Q: The target is a PucR C-terminal helix-turn-helix domain-containing protein from Streptomyces.

Target sequence: MPHTTPPIPGEGSAPATLERLLAAVPADVRAVFSARTLRPLLPEHDRTGTLLHTLETFLHHDASWSRTAAALHLHVNTVRYRIHRIEHLTGRDLTRLSHRLDLRAALLCRAGAGEGAA

Starting nanobody sequence: QVQLVESGGGLVQAGGSLRLSCAASGFTSSIFAMGWYRQAPGKEREFVAAIILRDGYTYYADSVKGRFTISRDNAKNTVYLQMNSLKPEDTAVYYCAVDLGTNPFSIPEADYWGQGTQVTVSS

Co-folded model of the target and the binder:
């Protein structure tokens, strides 16, 4: 049978960033990953969103205590205490890159969930 | 069922030392942090020190940094506050506090409080 090779999808628009790569993951897979990874920080456990926002800001500033504290208008000890609480709740070690990448990916998957295939 | 047992308060002259202890029992979930607050007459309760039980990281109020040391014995869910170079301004009721880590509020946070122990520093 000669070949009815399907076109190579997305060759000219292949994902170049983690965010674009994750957007290509099926929406249900993204939703499960983000919910499982971020569960203790989500509204049913943290109605204020304070820890989730702190985590987003911390990762945005490359895990810098001082830049995160400046961005949130907090003392660095408050940021450090919140990050320790996030580690306690999630079981992650935010000094490890692999754990920060998992959390960053979960945040990206969550952000796309609100814009998903409606 | 949940119990915080404080000890070590008392009367001491300025420049002296005291060691407070607080033993936590009856908790069904792991404790995130333990610490100390204090309240002087006519003043609001203020943070003194805290320790994260998992890794031993410590936090101090600026007014006590360098003079007070918090430490832990995880086998007993017990924390200690070594208070050196005491000043009359340190006179207060000292409260043990437990943070279970399930409340999203900022540091320092406490879900449970001890009954307090008096520390009096005479000049």
């Amino acid at each position: 049978m000669p070949h009815t090779t399907p076109p190579i999808p997305g060759e000219g628009s292949a994902p170049a960033t983690l965010e674009r790569l994750l957007a290509a993951v099926p929406a249900d897979v993204r939703a499960v990953f983000s919910a499982r990874t971020l569960r203790p920080l989500l509204p049913e456990h943290d109605r204020t969103g304070t820890l989730l926002h702190t985590l987003e800001t911390f990762l945005h500033h490359d895990a810098s205590w001082s830049r995160t504290a400046a961005a949130l208008h907090l003392h660095v000890n408050t940021v450090r205490y919140r990050i320790h609480r996030i580690e306690h709740l999630t079981g992650r070690d935010l000094t490890r890159l692999s754990h920060r990448l998992d959390l960053r990916a979960a945040l990206l998957c969550r952000a796309g969930a609100g814009e998903g295939a409606a | 069922q949940v119990q915080l047992v404080e000890s070590g308060g008392g009367l001491v002259q300025a420049g002296g030392s005291l060691r407070l202890s607080c033993a936590a029992s009856g908790f069904t979930s792991s404790i995130f942090a333990m610490g100390w607050y204090r309240q002087a007459p006519g003043k609001e309760r203020e943070f003194v020190a805290a320790i994260i039980l998992r890794d031993g990281y410590t936090y101090y109020a600026d007014s006590v940094k360098g003079r007070f040391t918090i430490s832990r014995d995880n086998a007993k869910n017990t924390v200690y506050l070594q208070m050196n170079s005491l000043k009359p301004e340190d006179t207060a009721v000292y409260y043990c506090a437990v943070d279970l880590g399930t409340n999203p509020f900022s540091i320092p946070e406490a879900d449970y409080w001890g009954q307090g122990t008096q520390v009096t520093v005479s000049s």

A: All structures here are models, so every effect on binding is a prediction rather than a measurement.

Q: What do the binder changes I52A and Y59W in CDR2, with P104W in CDR3, do?

A: The starting design, our parent, has no reliable placement on the target, so its contacts are unknown. The changes are predicted to be tolerated, leaving binding about the same. This candidate cannot be placed either, and the parent stays.

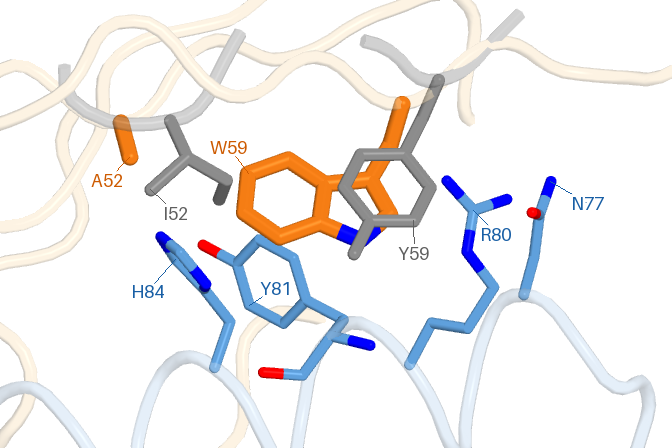
Binder changes Y59W and I52A near target N77, R80, Y81 and H84, with old side chains gray, new ones orange and target residues blue. Throughout, dashed lines are the polar contacts of just the one model drawn; the text follows the consensus of the predictions, so the two can differ.

Q: What about D99R in the binder's CDR3?

A: D99 has no assignable contacts. Reversing its charge is predicted to weaken binding. The placement remains too uncertain to say why.

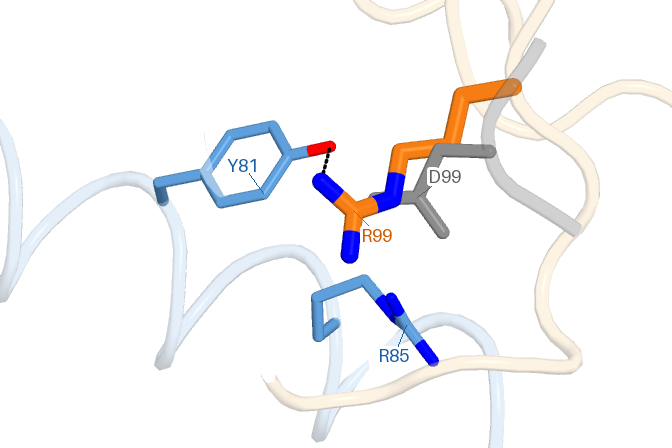
Binder change D99R beside target Y81 and R85.

Q: And I52S and Y57L in CDR2, with N103G in CDR3?

A: What these residues touch is also unknown. The candidate is a poorer predicted binder, with no dependable interface to explain the loss.

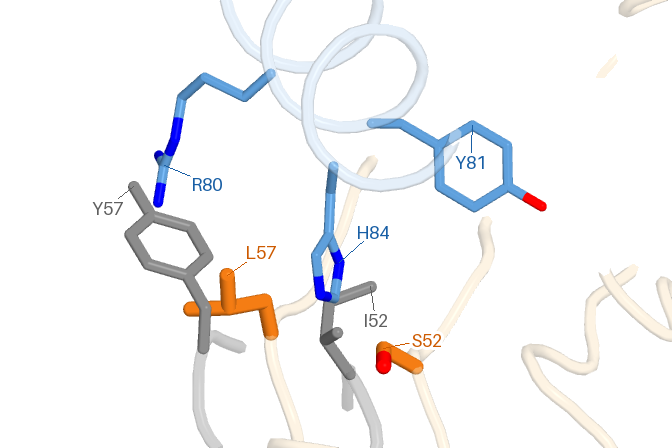
Binder changes Y57L and I52S near target R80, Y81 and H84.

Q: How does D99Y fare?

A: D99's partners are still undefined. Tyrosine is predicted to impair binding, as arginine is. The position may prefer a small or acidic side chain, but no trustworthy contacts confirm this.

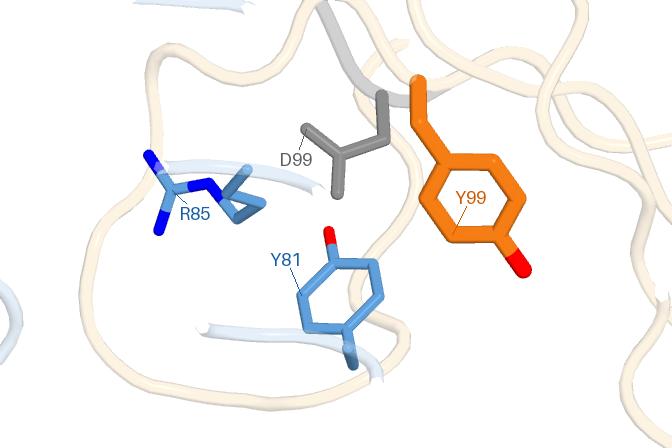
Binder change D99Y beside target Y81 and R85.

Q: What happens with I107S in CDR3?

A: I107 has no established contacts. This candidate is predicted to bind better and becomes the parent. The binder now has a credible placement, although S107 makes no consistent contact with the target. The benefit may be indirect, perhaps through the loop's shape.

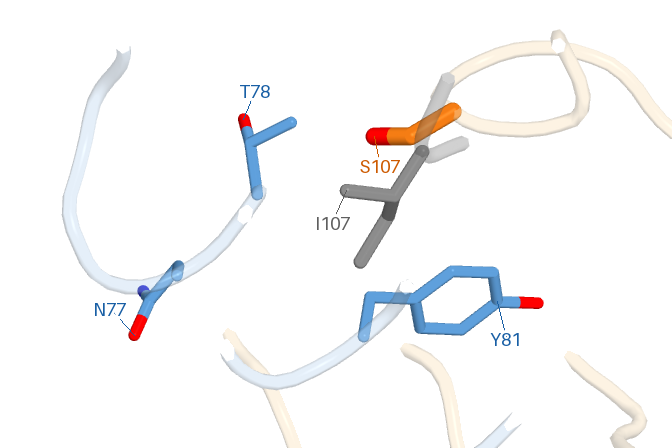
Binder change I107S with target N77, T78 and Y81.

Q: What about F32T in CDR1?

A: Binder F32 rests against Y81, H84, R85 and H88 along a target helix. The change is predicted to be damaging, and the placement becomes uncertain again. Threonine is probably too small to cover the surface that the ring spans.

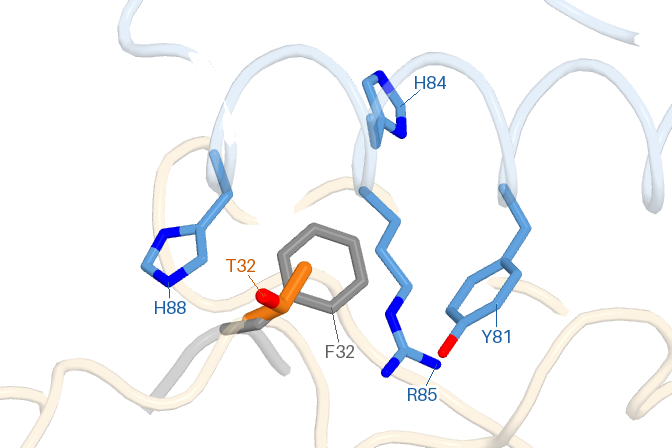
Binder change F32T beside target Y81, H84, R85 and H88.

Q: What do Y59F and G101S do together?

A: Binder Y59 lies against target N77, R80, Y81 and H84, hydrogen-bonding to H84 and the backbone of R80 and Y81. Binder G101 grazes target R85, H88 and L89. The pair is predicted to strengthen binding greatly and is carried forward.

The binder shifts. F59 still packs against target N77, R80 and Y81, without the hydrogen bonds, and S101 brushes Y81. Binder D55 gains a hydrogen bond to target H84, while binder L100 meets Y81 and bonds through its backbone to R85. Binder A33 loses its contact with target Y81, and binder D99 its bond to Y81 and salt bridge to R85. Removing the hydroxyl may allow a better fit, but neither change is isolated.

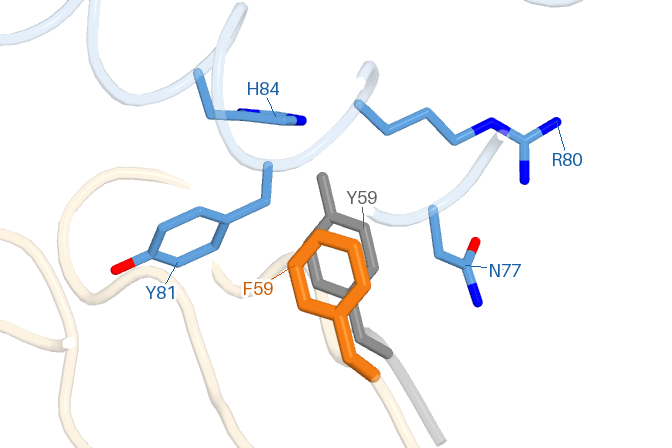
Binder change Y59F near target N77, R80, Y81 and H84.

Q: How about F59E, L100Y and F105L?

A: Binder F59 touches target N77, R80 and Y81; L100 meets target Y81 and R85; and F105 covers target N77, T78 and Y81. The candidate is predicted to bind far worse and cannot be placed reliably. Losing two rings around target Y81 is a plausible cause, though the bulkier Y100 could contribute.

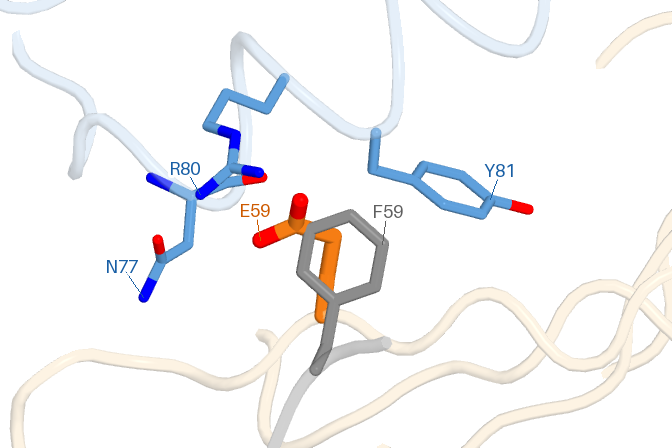
Binder change F59E near target N77, R80 and Y81.

Q: And Y57P, F105Y and S106E?

A: Binder Y57 leans on target H84, F105 covers target N77, T78 and Y81, and S106 has no lasting partner. The combination is predicted to be advantageous and becomes the parent.

P57 keeps the H84 contact. Y105 lies against target H75 and N77, hydrogen-bonding to N77. E106 reaches target L74 and T78, bonding to T78 and the H75 backbone. Binder T58 and N103 gain bonds to target R80 and R82 respectively, and binder A33 regains Y81. Binder D55, F59 and L100 give up their respective holds on target H84, N77 and Y81. The new polar groups probably suit the hydrogen-bonding sites where the target's loop meets its helix, though credit cannot be divided.

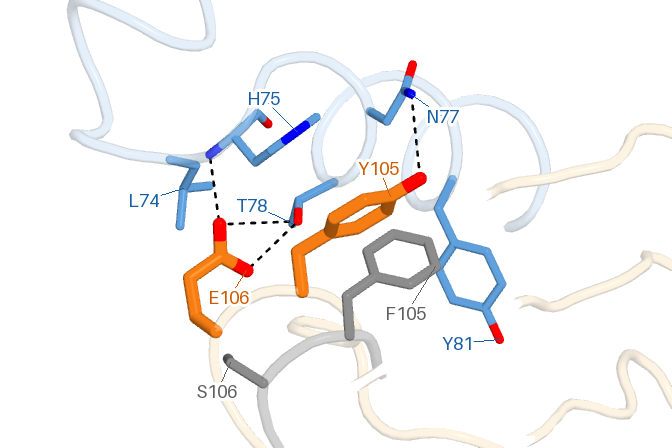
Binder changes F105Y and S106E near target L74, H75, N77, T78 and Y81.

Q: What do P57M, F59E and T102V do?

A: Binder P57 touches target H84, and F59 target R80 and Y81. Binder T102 nestles against target L51 and R82, its backbone bonding to R82. The result is a much poorer predicted binder with no clear placement. F59E again accompanies a large loss, suggesting that glutamate cannot replace the ring even beside an arginine, but the other changes may matter too.

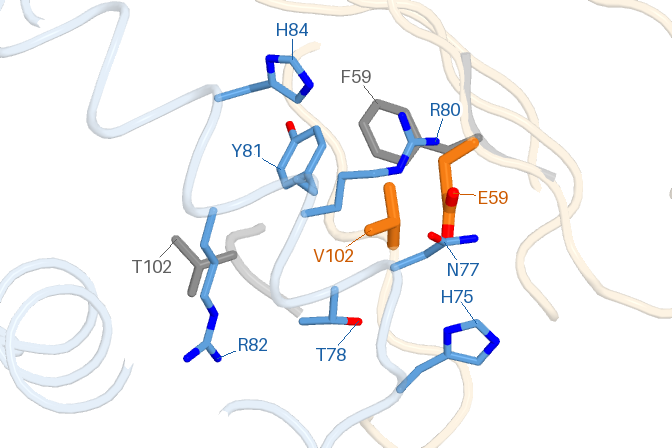
Binder changes T102V and F59E, laid onto the parent's pose, near target H75, N77, T78, R80, Y81, R82 and H84.

Q: What about P57Y, S101G and Y105F?

A: Binder P57 contacts target H84, S101 skims target Y81, and Y105 meets target H75 and bonds to N77. These reversions are predicted to impair binding severely. Y57 touches target R80 and H84, bonding to R80, and G101 grazes target R85, H88 and L89, but F105 has no stable contact. Binder R54 and T58 lose their bonds to target H88 and R80, and binder T102 leaves target L51. The Y105 hydroxyl may help anchor CDR3, though its effect is not isolated.

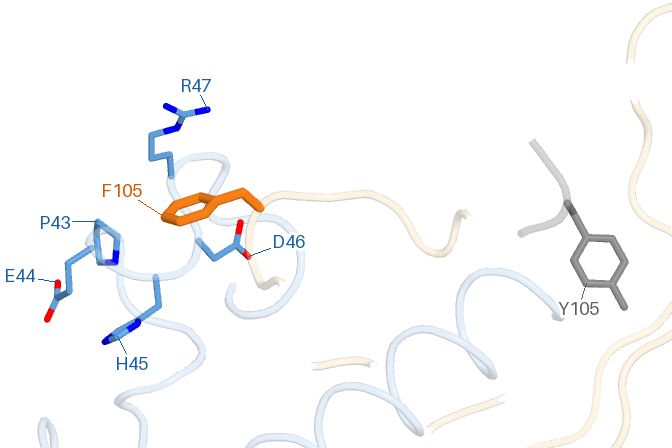
Binder change Y105F, with the parent laid onto the new pose, near target P43, E44, H45, D46 and R47.

Q: How do R54K and F59Y fare?

A: Binder R54 packs against and hydrogen-bonds to target H88, while F59 sits on target R80 and Y81. The pair is predicted to weaken binding. Y59 adds contact with target N77 and a bond to H84, but K54 holds on to nothing, perhaps because lysine lacks arginine's reach and flat end group.

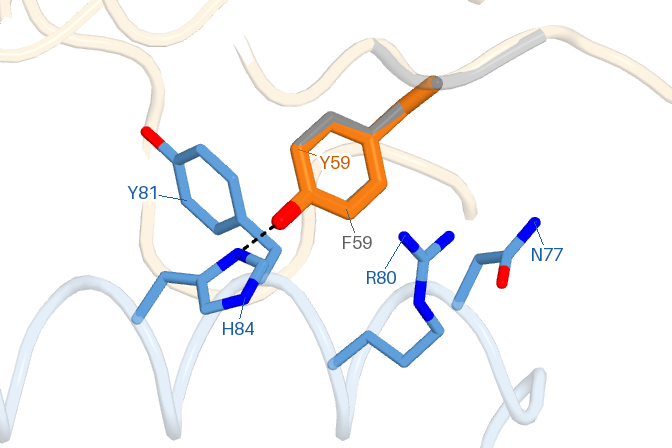
Binder change F59Y near target N77, R80, Y81 and H84.

Q: And S101A with E106P?

A: Binder S101 lightly touches target Y81, and E106 engages target L74, H75 and T78. The changes are predicted to be highly damaging. The binder shifts, putting A101 on target H88 and P106 on target L51. Binder D99 regains target Y81 and R85, but binder T102 loses L51 and R82. Proline cannot make glutamate's side-chain hydrogen bonds, and either change may redirect the loop.

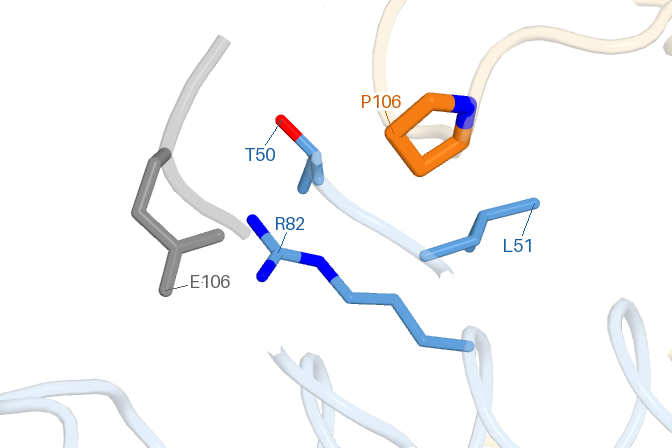
Binder change E106P, with the parent laid onto the new pose, near target T50, L51 and R82.

Q: What happens with L100W and Y105H?

A: Binder L100 only brushes target Y81, while Y105 contacts target H75 and N77. This candidate is predicted to bind much worse. W100 rests on Y81, and H105 keeps the H75 contact and the N77 bond, losing its packing against N77. Other contacts are gained, so the interface does not readily explain so large a drop.

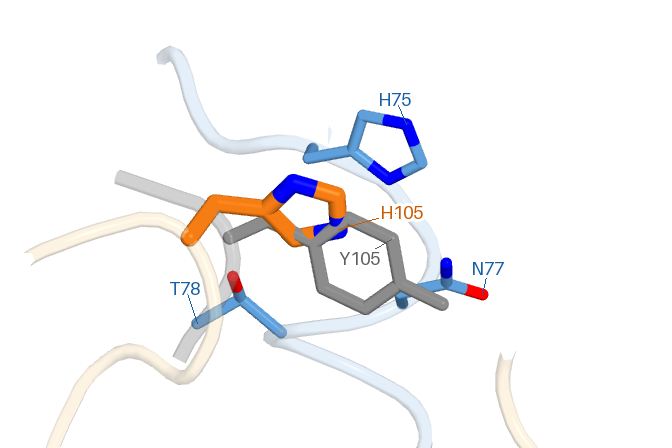
Binder change Y105H near target H75, N77 and T78.

Q: What about R54S and F59Y?

A: Binder R54 holds target H88, and F59 covers target R80 and Y81. This is a far poorer predicted binder. S54 has no regular partner, Y59 keeps its packing and bonds to target H84, and binder T58 loses its backbone bond to target R80. Since R54K with the same F59Y costs less, length or positive charge probably matters at position 54.

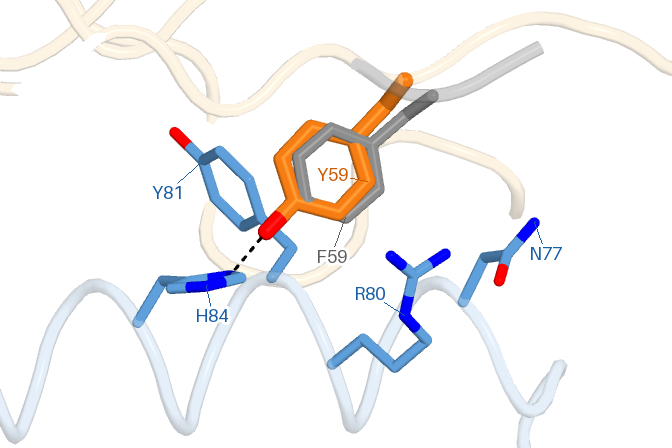
Binder change F59Y beside target N77, R80, Y81 and H84.

Q: Which design is best overall?

A: The one carrying Y57P, Y59F, G101S, F105Y, S106E and I107S, which is predicted to bind far better than the start.

Its sequence: QVQLVESGGGLVQAGGSLRLSCAASGFTSSIFAMGWYRQAPGKEREFVAAIILRDGPTFYADSVKGRFTISRDNAKNTVYLQMNSLKPEDTAVYYCAVDLSTNPYESPEADYWGQGTQVTVSS

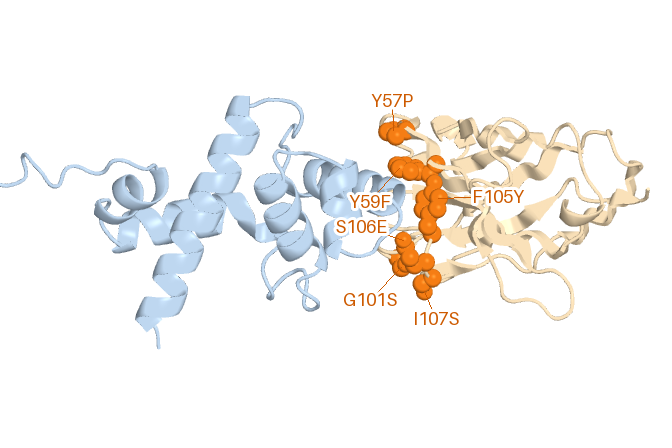
The whole final complex, with the target pale blue, the binder pale orange and side chains that differ from the start as orange spheres.

Q: What does this target want from a binder?

A: The predictions favor nonpolar packing around target Y81 and H84, supplied by binder F32, A33, I52, P57, F59 and P104. Rings appear preferable at 32 and 59, although only position 32 has a single change to support this.

Polar contacts flank that patch. The models favor arginine at binder 54 for target H88, tyrosine at 105 for target N77, and glutamate at 106 for target T78 and the H75 backbone. Binder T102 and N103 hold target R82, and the T58 backbone holds target R80. Serine is favored over isoleucine at 107, apparently indirectly.

The predictions argue against F32T and, in the starting design, D99R and D99Y. With less certainty, because the changes come in groups, they also discourage glutamate at 59, a shorter side chain at 54, proline at 106 and replacing Y105.